A phenylalanine in one of the target's loops stood out at this site, ringed by binder side chains. The target was a bacterial DUF1499 domain-containing protein, and the starting design was a helical minibinder of 91 residues. Nothing here was made or assayed, so all structures and binding effects are predictions.

Target: MCKQLWAGRLVIVAALALNGCSGGRPPLNLGVTEGRLAPCPDSPNCVSSQAADENQRIEALRYTGDTTQARNRLLAVLNRMERVHLRQADADYLHAEFSSAWFGFIDDVEFQFNPPGVIQARSASRTGYYDFGVNRERVNAIRAQFDAPR

Starting design: DDYDKFMSIMEELFILYRNFKPPTNDKEQLKEIKKIKNKFKGIDFKKIEDEYSAEEREDAYEMMQFFEAFDEEDDEEEQLKKLKKLLKKNK

Structure prediction before any mutation:
């Protein structure tokens, strides 16, 4: 019964659903440097396809064929997701901000199209320490939608 | 168990947040938030991680980010300043 009450809390606090998303300034270390996304800090709230630490390691996204078509497919996935703000969209790099529902905390999700056929991914919290696996599950959900048949 | 305790504490926080009417008593609200934060002591969040649904994980994550914004080493004025900033983002 407690799970039902928690799951229904959005209905109870409907007056608070008017929360605005806060953009904040991105961390200075985002982007591609020397062909790589930024390393994860020593914290559990960052995952990367380029991380050496298995606790932070995720699988990259993979595609065949044209990189521009893969990029457009990924953009379509991101555009369907809730509370997403596309901050940067270059030919070979994407940066999306994911906002939390209540207080507007930001997670940064980055994609690097390198090498051909591979999309490197990084998802990291701006604030906090333990993320309950949210950054990992977010990339998994994006990959699942990206891999799904049209 | 720890999952049920966590969910009950989160319910209490959302009720407090909904009923807050600033600026009538910012110090009293900070005091109540700290009482709720202390109720999380002893909960092993990683041990109960698998019991959460995806939605519950996102809510738990966000609430812990909210509590972690308050540094116990800050004086009360700094904590009140951070609380006001967080509450403004919800308008």
């Amino acid at each position: 019964m407690c799970k039902q009450l928690w799951a229904g809390r959005l209905v109870i606090v409907a007056a608070l659903a008017l929360n605005g998303c806060s953009g904040g300034r991105p961390p200075l270390n985002l982007g591609v440097t020397e062909g790589r996304l930024a390393p994860c800090p020593d914290s559990p709230n960052c995952v990367s396809s380029q991380a050496a630490d298995e606790n932070q390691r995720i699988e990259a996204l993979r595609y065949t064929g044209d990189t521009t078509q893969a990029r457009n497919r990924l953009l379509a996935v991101l555009n369907r997701m809730e509370r997403v703000h596309l901050r940067q969209a270059d030919a070979d790099y994407l940066h999306a901000e994911f906002s939390s529902a209540w207080f507007g905390f930001i997670d940064d999700v980055e994609f690097q199209f390198n090498p051909p056929g591979v999309i490197q991914a990084r998802s990291a919290s701006r604030t906090g320490y333990y993320d309950f696996g949210v950054n990992r599950e977010r990339v998994n959900a994006i990959r699942a939608q990206f891999d799904a048949p049209r | 168990d720890d999952y049920d305790k966590f969910m009950s504490i989160m319910e209490e926080l959302f009720i407090l947040y909904r009923n807050f009417k600033p600026p009538t008593n910012d110090k009293e609200q900070l005091k109540e938030i700290k009482k709720i934060k202390n109720k999380f002591k002893g909960i092993d969040f990683k041990k109960i991680e698998d019991e959460y649904s995806a939605e519950e994980r996102e809510d738990a994550y966000e609430m812990m980010q909210f509590f972690e914004a308050f540094d116990e080493e800050d004086d009360e004025e700094e904590q009140l300043k951070k609380l006001k900033k967080l509450l403004k983002k919800n308008k």

That phenylalanine was the target's Phe132. The binder's helix 4 ran past it and along a second aromatic patch, the target's Trp102, Phe103 and Phe105, with helices 1, 3 and 5 alongside. Each mutant was compared with the parent sequence, the best design up to that point. Edited residues always belong to the binder.

## Mutant 1: positions 3 and 61

Tyr3 to Leu in helix 1 and Tyr61 to Trp in helix 4 gave a poorer predicted binder. Tyr61 had hydrogen-bonded to the target's Asp107 and Ser125. The larger indole kept the Ser125 bond and spread along the target's loop from Gly128 to Asp131, but gave up Asp107. Leu3 lost the tyrosine's contact with the target's Lys3. Either loss may have outweighed the added surface, and the parent sequence stood.

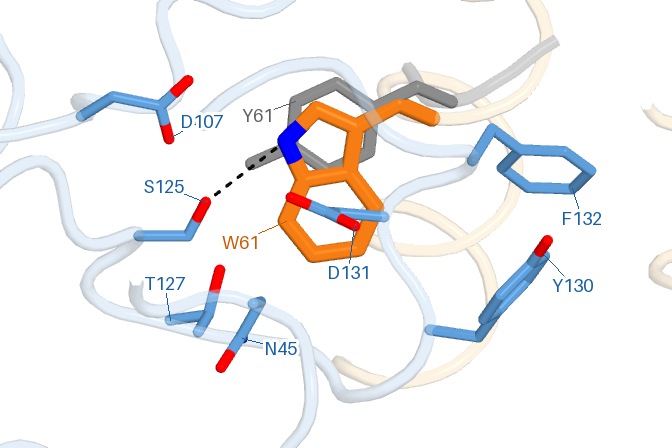
Tyr61 to Trp near the target's Asp107, Ser125 and Tyr130, with the old side chain gray, the new one orange and target residues blue. Only one of the repeated predictions is pictured each time, with dashes for its possible hydrogen bonds; a bond that most other predictions lack is treated as absent in the text.

## Mutant 2: positions 49, 68 and 89

With Glu49 to Phe, Glu68 to Leu and Lys89 to Arg, the mutant was a far poorer predicted binder. It could not be placed reliably on the target. Glu49 in helix 3 had hydrogen-bonded to the target's Tyr130 and Gly133 backbone, and Glu68 in helix 4 to its Tyr129 backbone. Hydrophobic side chains cannot make those bonds, a likelier cause than the conservative edit in the binder's tail.

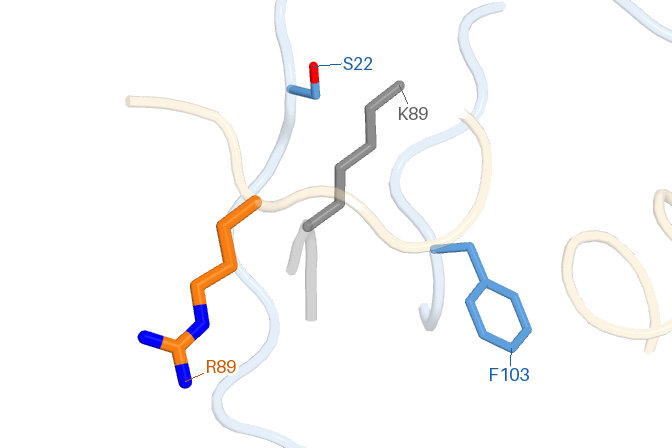
Lys89 to Arg, laid onto the parent's pose, with the target's Ser22 and Phe103.

## Mutant 3: positions 68 and 87

Glu68 to Ser and Leu87 to Phe produced a better predicted binder. In helix 5, Leu87 had made no lasting contact, whereas the longer aromatic side chain reached the target's Phe103. Ser68 gave up the glutamate's backbone bond and only grazed the target's Gly128. The binder shifted, bringing its Leu13 against the target's Phe103 and its Ile48 against Phe132. Fuller burial of these rings plausibly helped, though neither edit was tried alone. Both were carried forward.

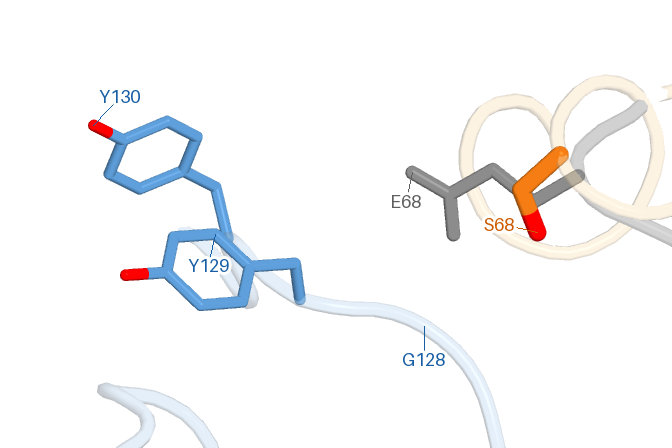
Glu68 to Ser beside the target's Gly128, Tyr129 and Tyr130.

## Mutant 4: positions 45, 49 and 61

A better predicted binder came from Phe45 to Lys, Glu49 to Gln and Tyr61 to His. In helix 3, Lys45 and Gln49 stayed against the target's Phe132, and the lysine also reached Tyr130. Tyr61 had by then been bonding to the target's Asn45, Ser125 and Thr127 backbone; the compact histidine bonded to Asp107 and Ser125. The binder's Gln65 switched from the target's Thr127 to Asp107, and its Ser68 found the target's Gly128 backbone. This rearranged polar network may explain the gain, and all three edits joined the parent sequence.

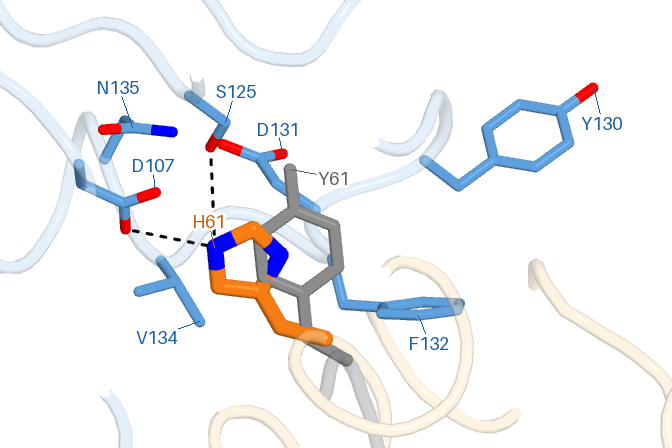
Tyr61 to His among the target's Asp107, Ser125, Asp131 and Val134.

## Mutant 5: positions 85 and 86

Lys85 to Glu and Leu86 to Lys, both in helix 5, made a much poorer predicted binder. Position 85 had no stable target contact with either side chain. Leu86 had rested on the target's Phe105, which the lysine only brushed, and the binder moved. Putting a charge in place of that hydrophobic contact was the likelier fault.

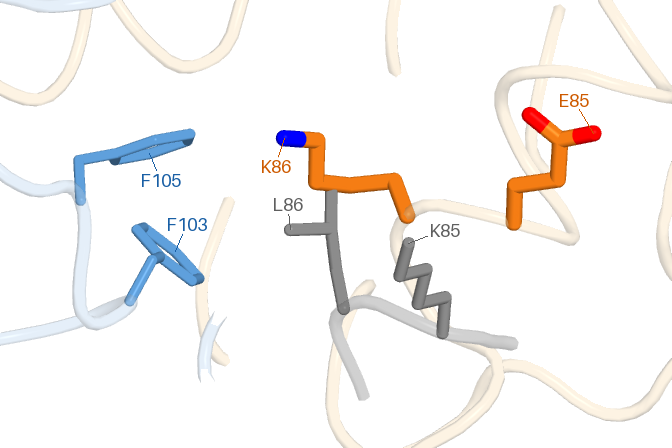
Leu86 to Lys and Lys85 to Glu, with the target's Phe103 and Phe105.

## Mutant 6: positions 62 and 86

The mutant carrying Glu62 to Met and Leu86 to Lys was a far poorer predicted binder. From helix 4, Glu62 had hydrogen-bonded to the target's Ser100 and the backbone of Ala101, Trp102 and Phe103, in the way a carboxylate can nest among a loop's amide groups. Methionine touched the loop but made none of these bonds. Lys86 again failed to cover the target's Phe105, so the blame could not be divided.

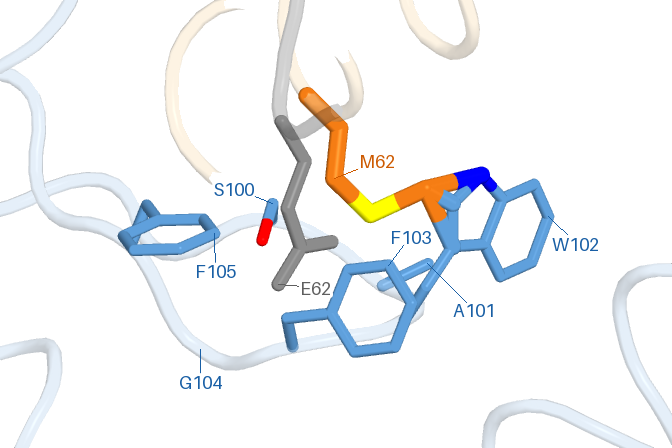
Glu62 to Met at the target's loop from Ser100 to Phe105.

## Mutant 7: positions 60 and 62

Ala60 to Leu with Glu62 to Asn, both in helix 4, yielded a much poorer predicted binder. No dependable bound arrangement emerged. Ala60 had sat against the target's Phe132, where leucine may have been too bulky. Asparagine, shorter than glutamate and uncharged, probably could not reproduce its bonds to the target's Ser100 loop.

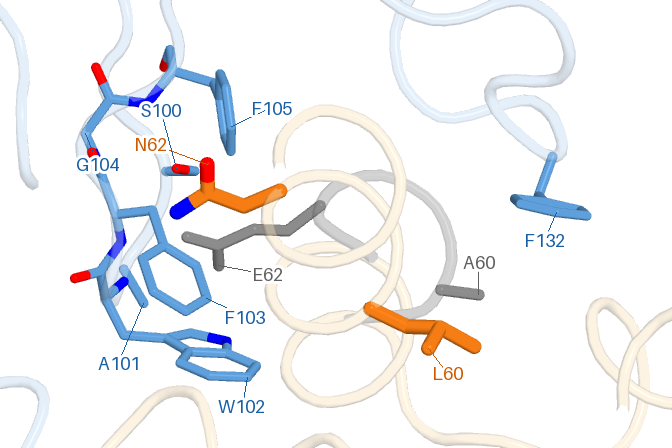
Glu62 to Asn and Ala60 to Leu, laid onto the parent's pose, with the target's Ser100 to Phe105 and Phe132.

## Mutant 8: positions 13, 59 and 62

Leu13 to Phe, Asp59 to Ala and Glu62 to Leu resulted in a far poorer predicted binder. In helix 1, Phe13 kept the leucine's contact with the target's Phe103. Ala59 in helix 4 lost the salt bridge to the target's Arg9. Leu62 still lay against the target's Trp102, Phe103 and Phe105, but without hydrogen bonds. Hydrophobic contact apparently could not make up for the missing carboxylates.

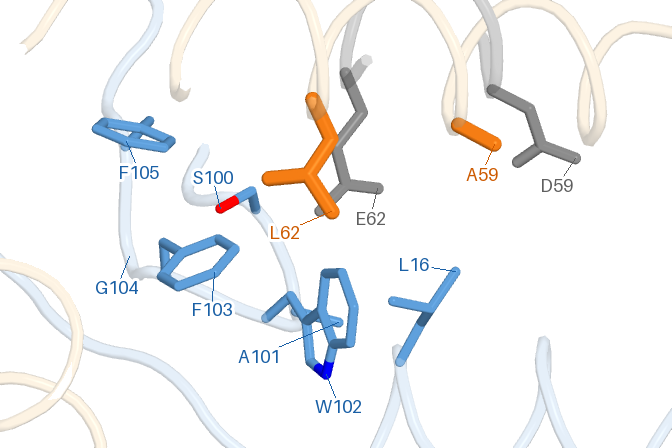
Glu62 to Leu and Asp59 to Ala, with the target's Leu16 and Ser100 to Phe105.

## Mutant 9: positions 3 and 56

After Tyr3 to Phe and Glu56 to Phe, the design was a much poorer predicted binder. Its position on the target became uncertain. Tyr3 had merely skimmed the target's Cys2, and Glu56 in helix 4 had no persistent partner, so the contacts did not explain the result.

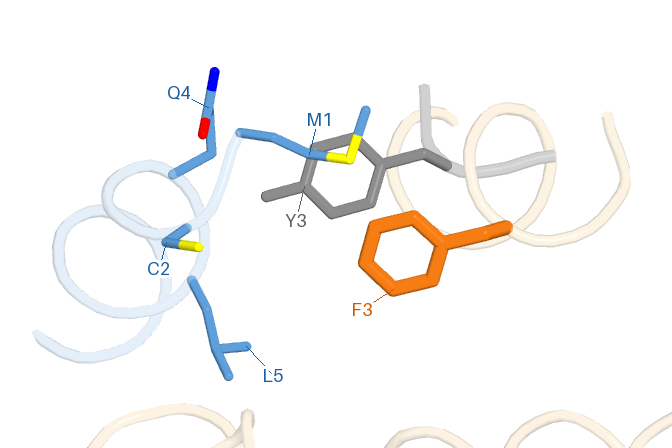
Tyr3 to Phe, laid onto the parent's pose, near the target's Met1, Cys2, Gln4 and Leu5.

## Mutant 10: positions 86 and 87

Leu86 to Ile and Phe87 to Leu left a poorer predicted binder. Ile86 made only glancing contact with the target's Phe105, and Leu87 no longer reached Phe103. Both side chains remained hydrophobic, which suggested that helix 5 also needed the right shape and length to cover these rings.

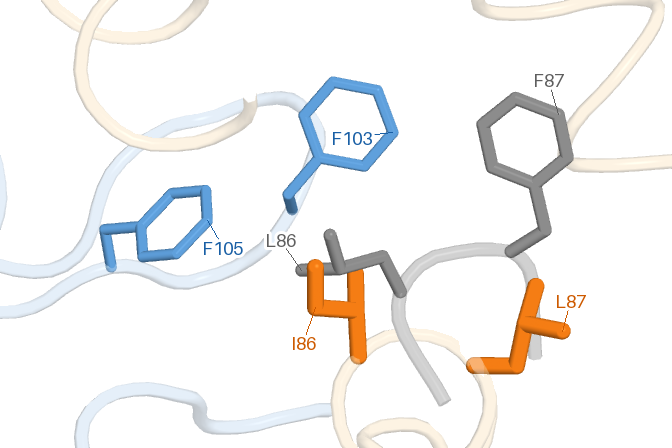
Leu86 to Ile and Phe87 to Leu opposite the target's Phe103 and Phe105.

## Mutant 11: positions 48, 56 and 58

Combining Ile48 to Met, Glu56 to Lys and Glu58 to Leu gave a far poorer predicted binder. Met48 in helix 3 stayed on the target's Phe132, and position 56 remained without a partner. In helix 4, Leu58 kept contact with the target's Val134 but lost the glutamate's salt bridges to Arg9 and Arg83. That loss, together with a new positive charge nearby, probably suited this basic patch badly.

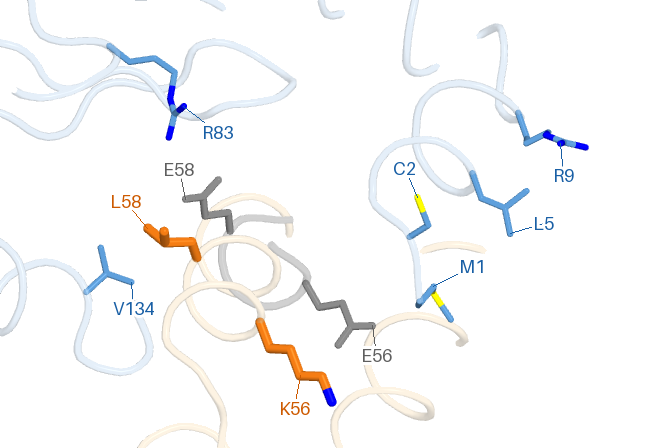
Glu58 to Leu and Glu56 to Lys, with the target's Leu5, Arg9, Arg83 and Val134.

## Mutant 12: positions 14, 60 and 62

Phe14 to His, Ala60 to Gln and Glu62 to Asp made for a much poorer predicted binder. Asp62 kept the glutamate's hydrogen bonds but lost touch with the target's Phe105. Gln60 still met the target's Phe132, while position 14 in helix 1 traded the target's Ile12 for Trp102. The binder shifted, perhaps to accommodate the shorter acid or the bulkier residue 60. Preserving the loop bonds was not enough in this combination.

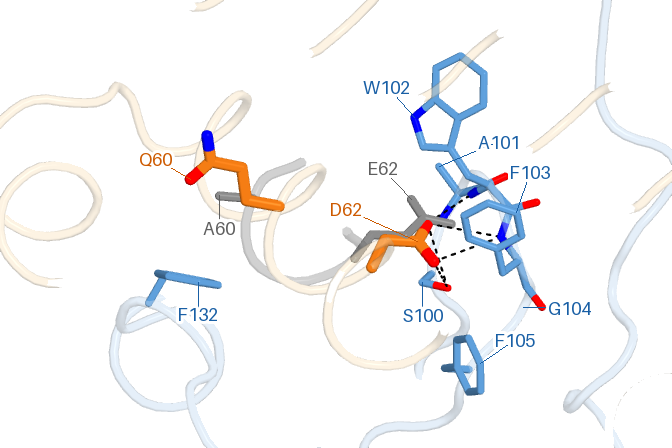
Glu62 to Asp and Ala60 to Gln, with the target's Ser100 to Phe105 and Phe132.

## Mutant 13: positions 13 and 56

A far poorer predicted binder followed from Leu13 to Glu and Glu56 to Asp. The complex had no trustworthy placement. Leu13 had lain against the target's Phe103, an unfavorable spot for a charge. Glu56 had no regular contact to lose, although aspartate is less suited to a helix and may have contributed.

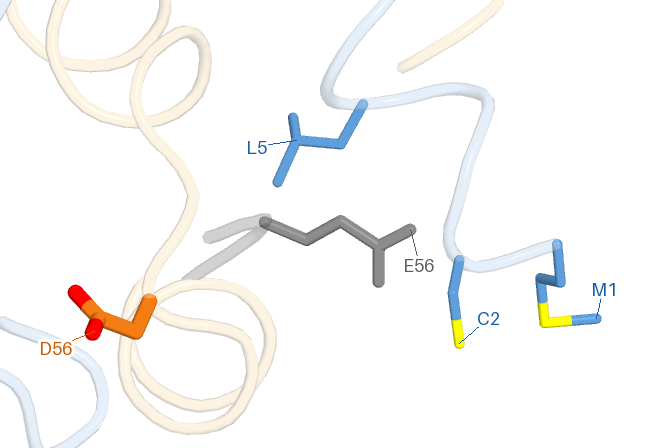
Glu56 to Asp, laid onto the parent's pose, near the target's Met1, Cys2 and Leu5.

## Mutant 14: positions 40 and 57

With Phe40 to Tyr and Arg57 to Leu, the result was a much poorer predicted binder. Arg57 in helix 4 had lain along the target's Phe132, hydrogen-bonded to its backbone and formed a salt bridge with the target's Glu137. Leucine kept only the nonpolar contact. Position 40 in helix 2 lost just a faint touch on the same ring, so the arginine's polar bonds seemed the larger loss.

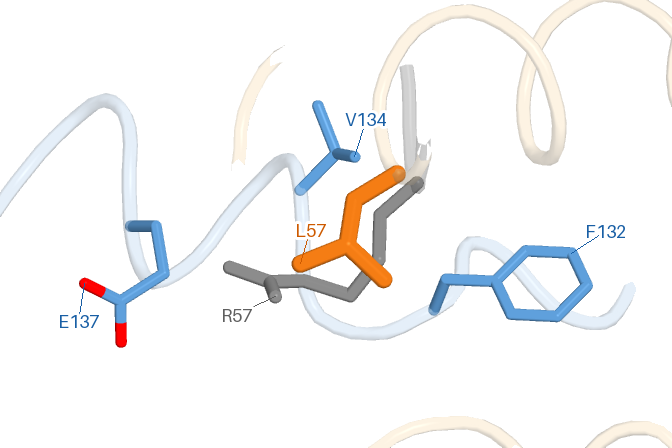
Arg57 to Leu by the target's Phe132, Val134 and Glu137.

## Mutant 15: positions 40, 57 and 66

Phe40 to Ala, Arg57 to Tyr and Phe66 to Met amounted to a far poorer predicted binder. No convincing complex formed in the model. Tyrosine could not replace the arginine's salt bridge, and Met66 removed a helix 4 ring that had met the target's Phe103 and Phe105. Ala40 may also have hollowed out the binder's own core.

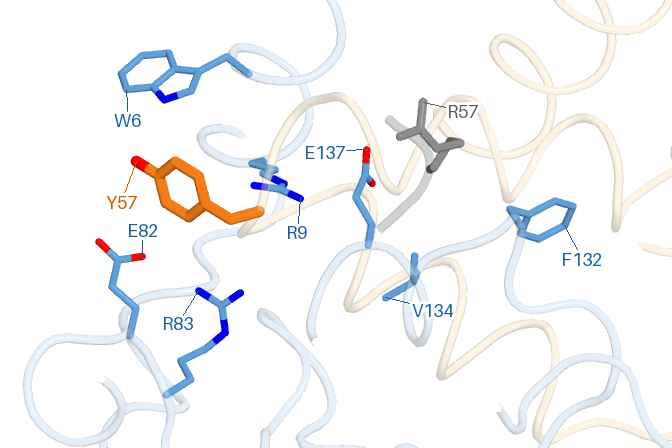
Arg57 to Tyr, laid onto the parent's pose, with the target's Arg9, Arg83, Phe132 and Glu137.

## Mutant 16: positions 49 and 62

Gln49 to Lys and Glu62 to Thr produced a much poorer predicted binder. Lys49 kept the contact with the target's Phe132. The short Thr62 touched only the target's Ser100, losing the hydrogen bonds and the aromatic contacts, and was the more probable cause.

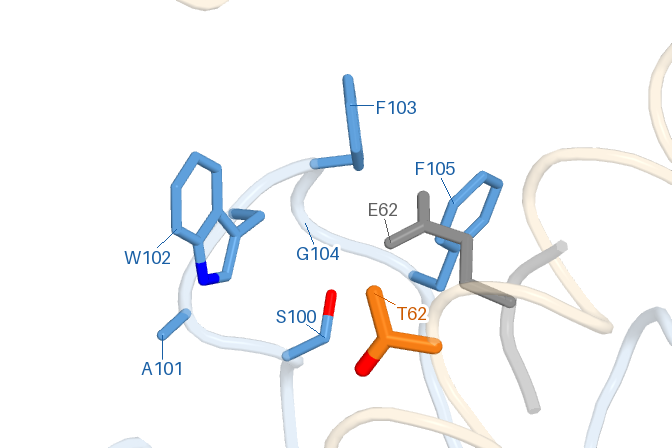
Glu62 to Thr at the target's loop from Ser100 to Phe105.

## The final design

Mutant 4 was the best overall, a far better predicted binder than the start, with a confidently modelled interface. It carried Phe45 to Lys, Glu49 to Gln, Tyr61 to His, Glu68 to Ser and Leu87 to Phe.

Final design: DDYDKFMSIMEELFILYRNFKPPTNDKEQLKEIKKIKNKFKGIDKKKIQDEYSAEEREDAHEMMQFFSAFDEEDDEEEQLKKLKKLFKKNK

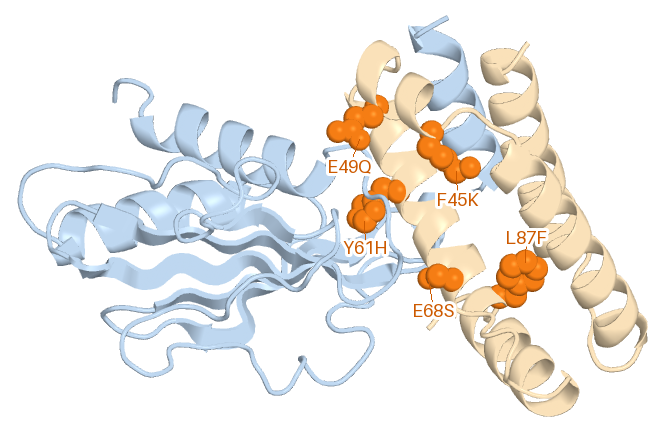
The final complex, with the target pale blue, the binder pale orange and side chains that differ from the start as orange spheres.

## What the target wants

The predictions favored a binder whose helix 4 supplied well-placed polar groups. These were a glutamate at 62 for the target's Ser100 to Phe103 loop, acids at 58 and 59 for its Arg9 and Arg83 patch, and an arginine at 57 for its Phe132 backbone and Glu137. Histidine at 61, glutamine at 65 and serine at 68 suited the target's Asp107, Ser125 and Gly128.

They also favored covering the target's aromatic rings. The binder's Leu13, Tyr17, Phe66, Leu86 and Phe87 enclosed the target's Phe103 and Phe105. Around the target's Phe132 lay the binder's Ile48, Met64 and small Ala60, along with Lys45 and Gln49.

The predictions disfavored charges at 13 or 86, larger residues at 60, tryptophan at 61, and hydrophobic replacements for the charged residues of helix 4. Every mutant that replaced Glu62, even with aspartate, was a far poorer predicted binder, as was every mutant that changed Glu56 despite its lack of a clear partner. Because edits always came in groups, each of these preferences remains an inference.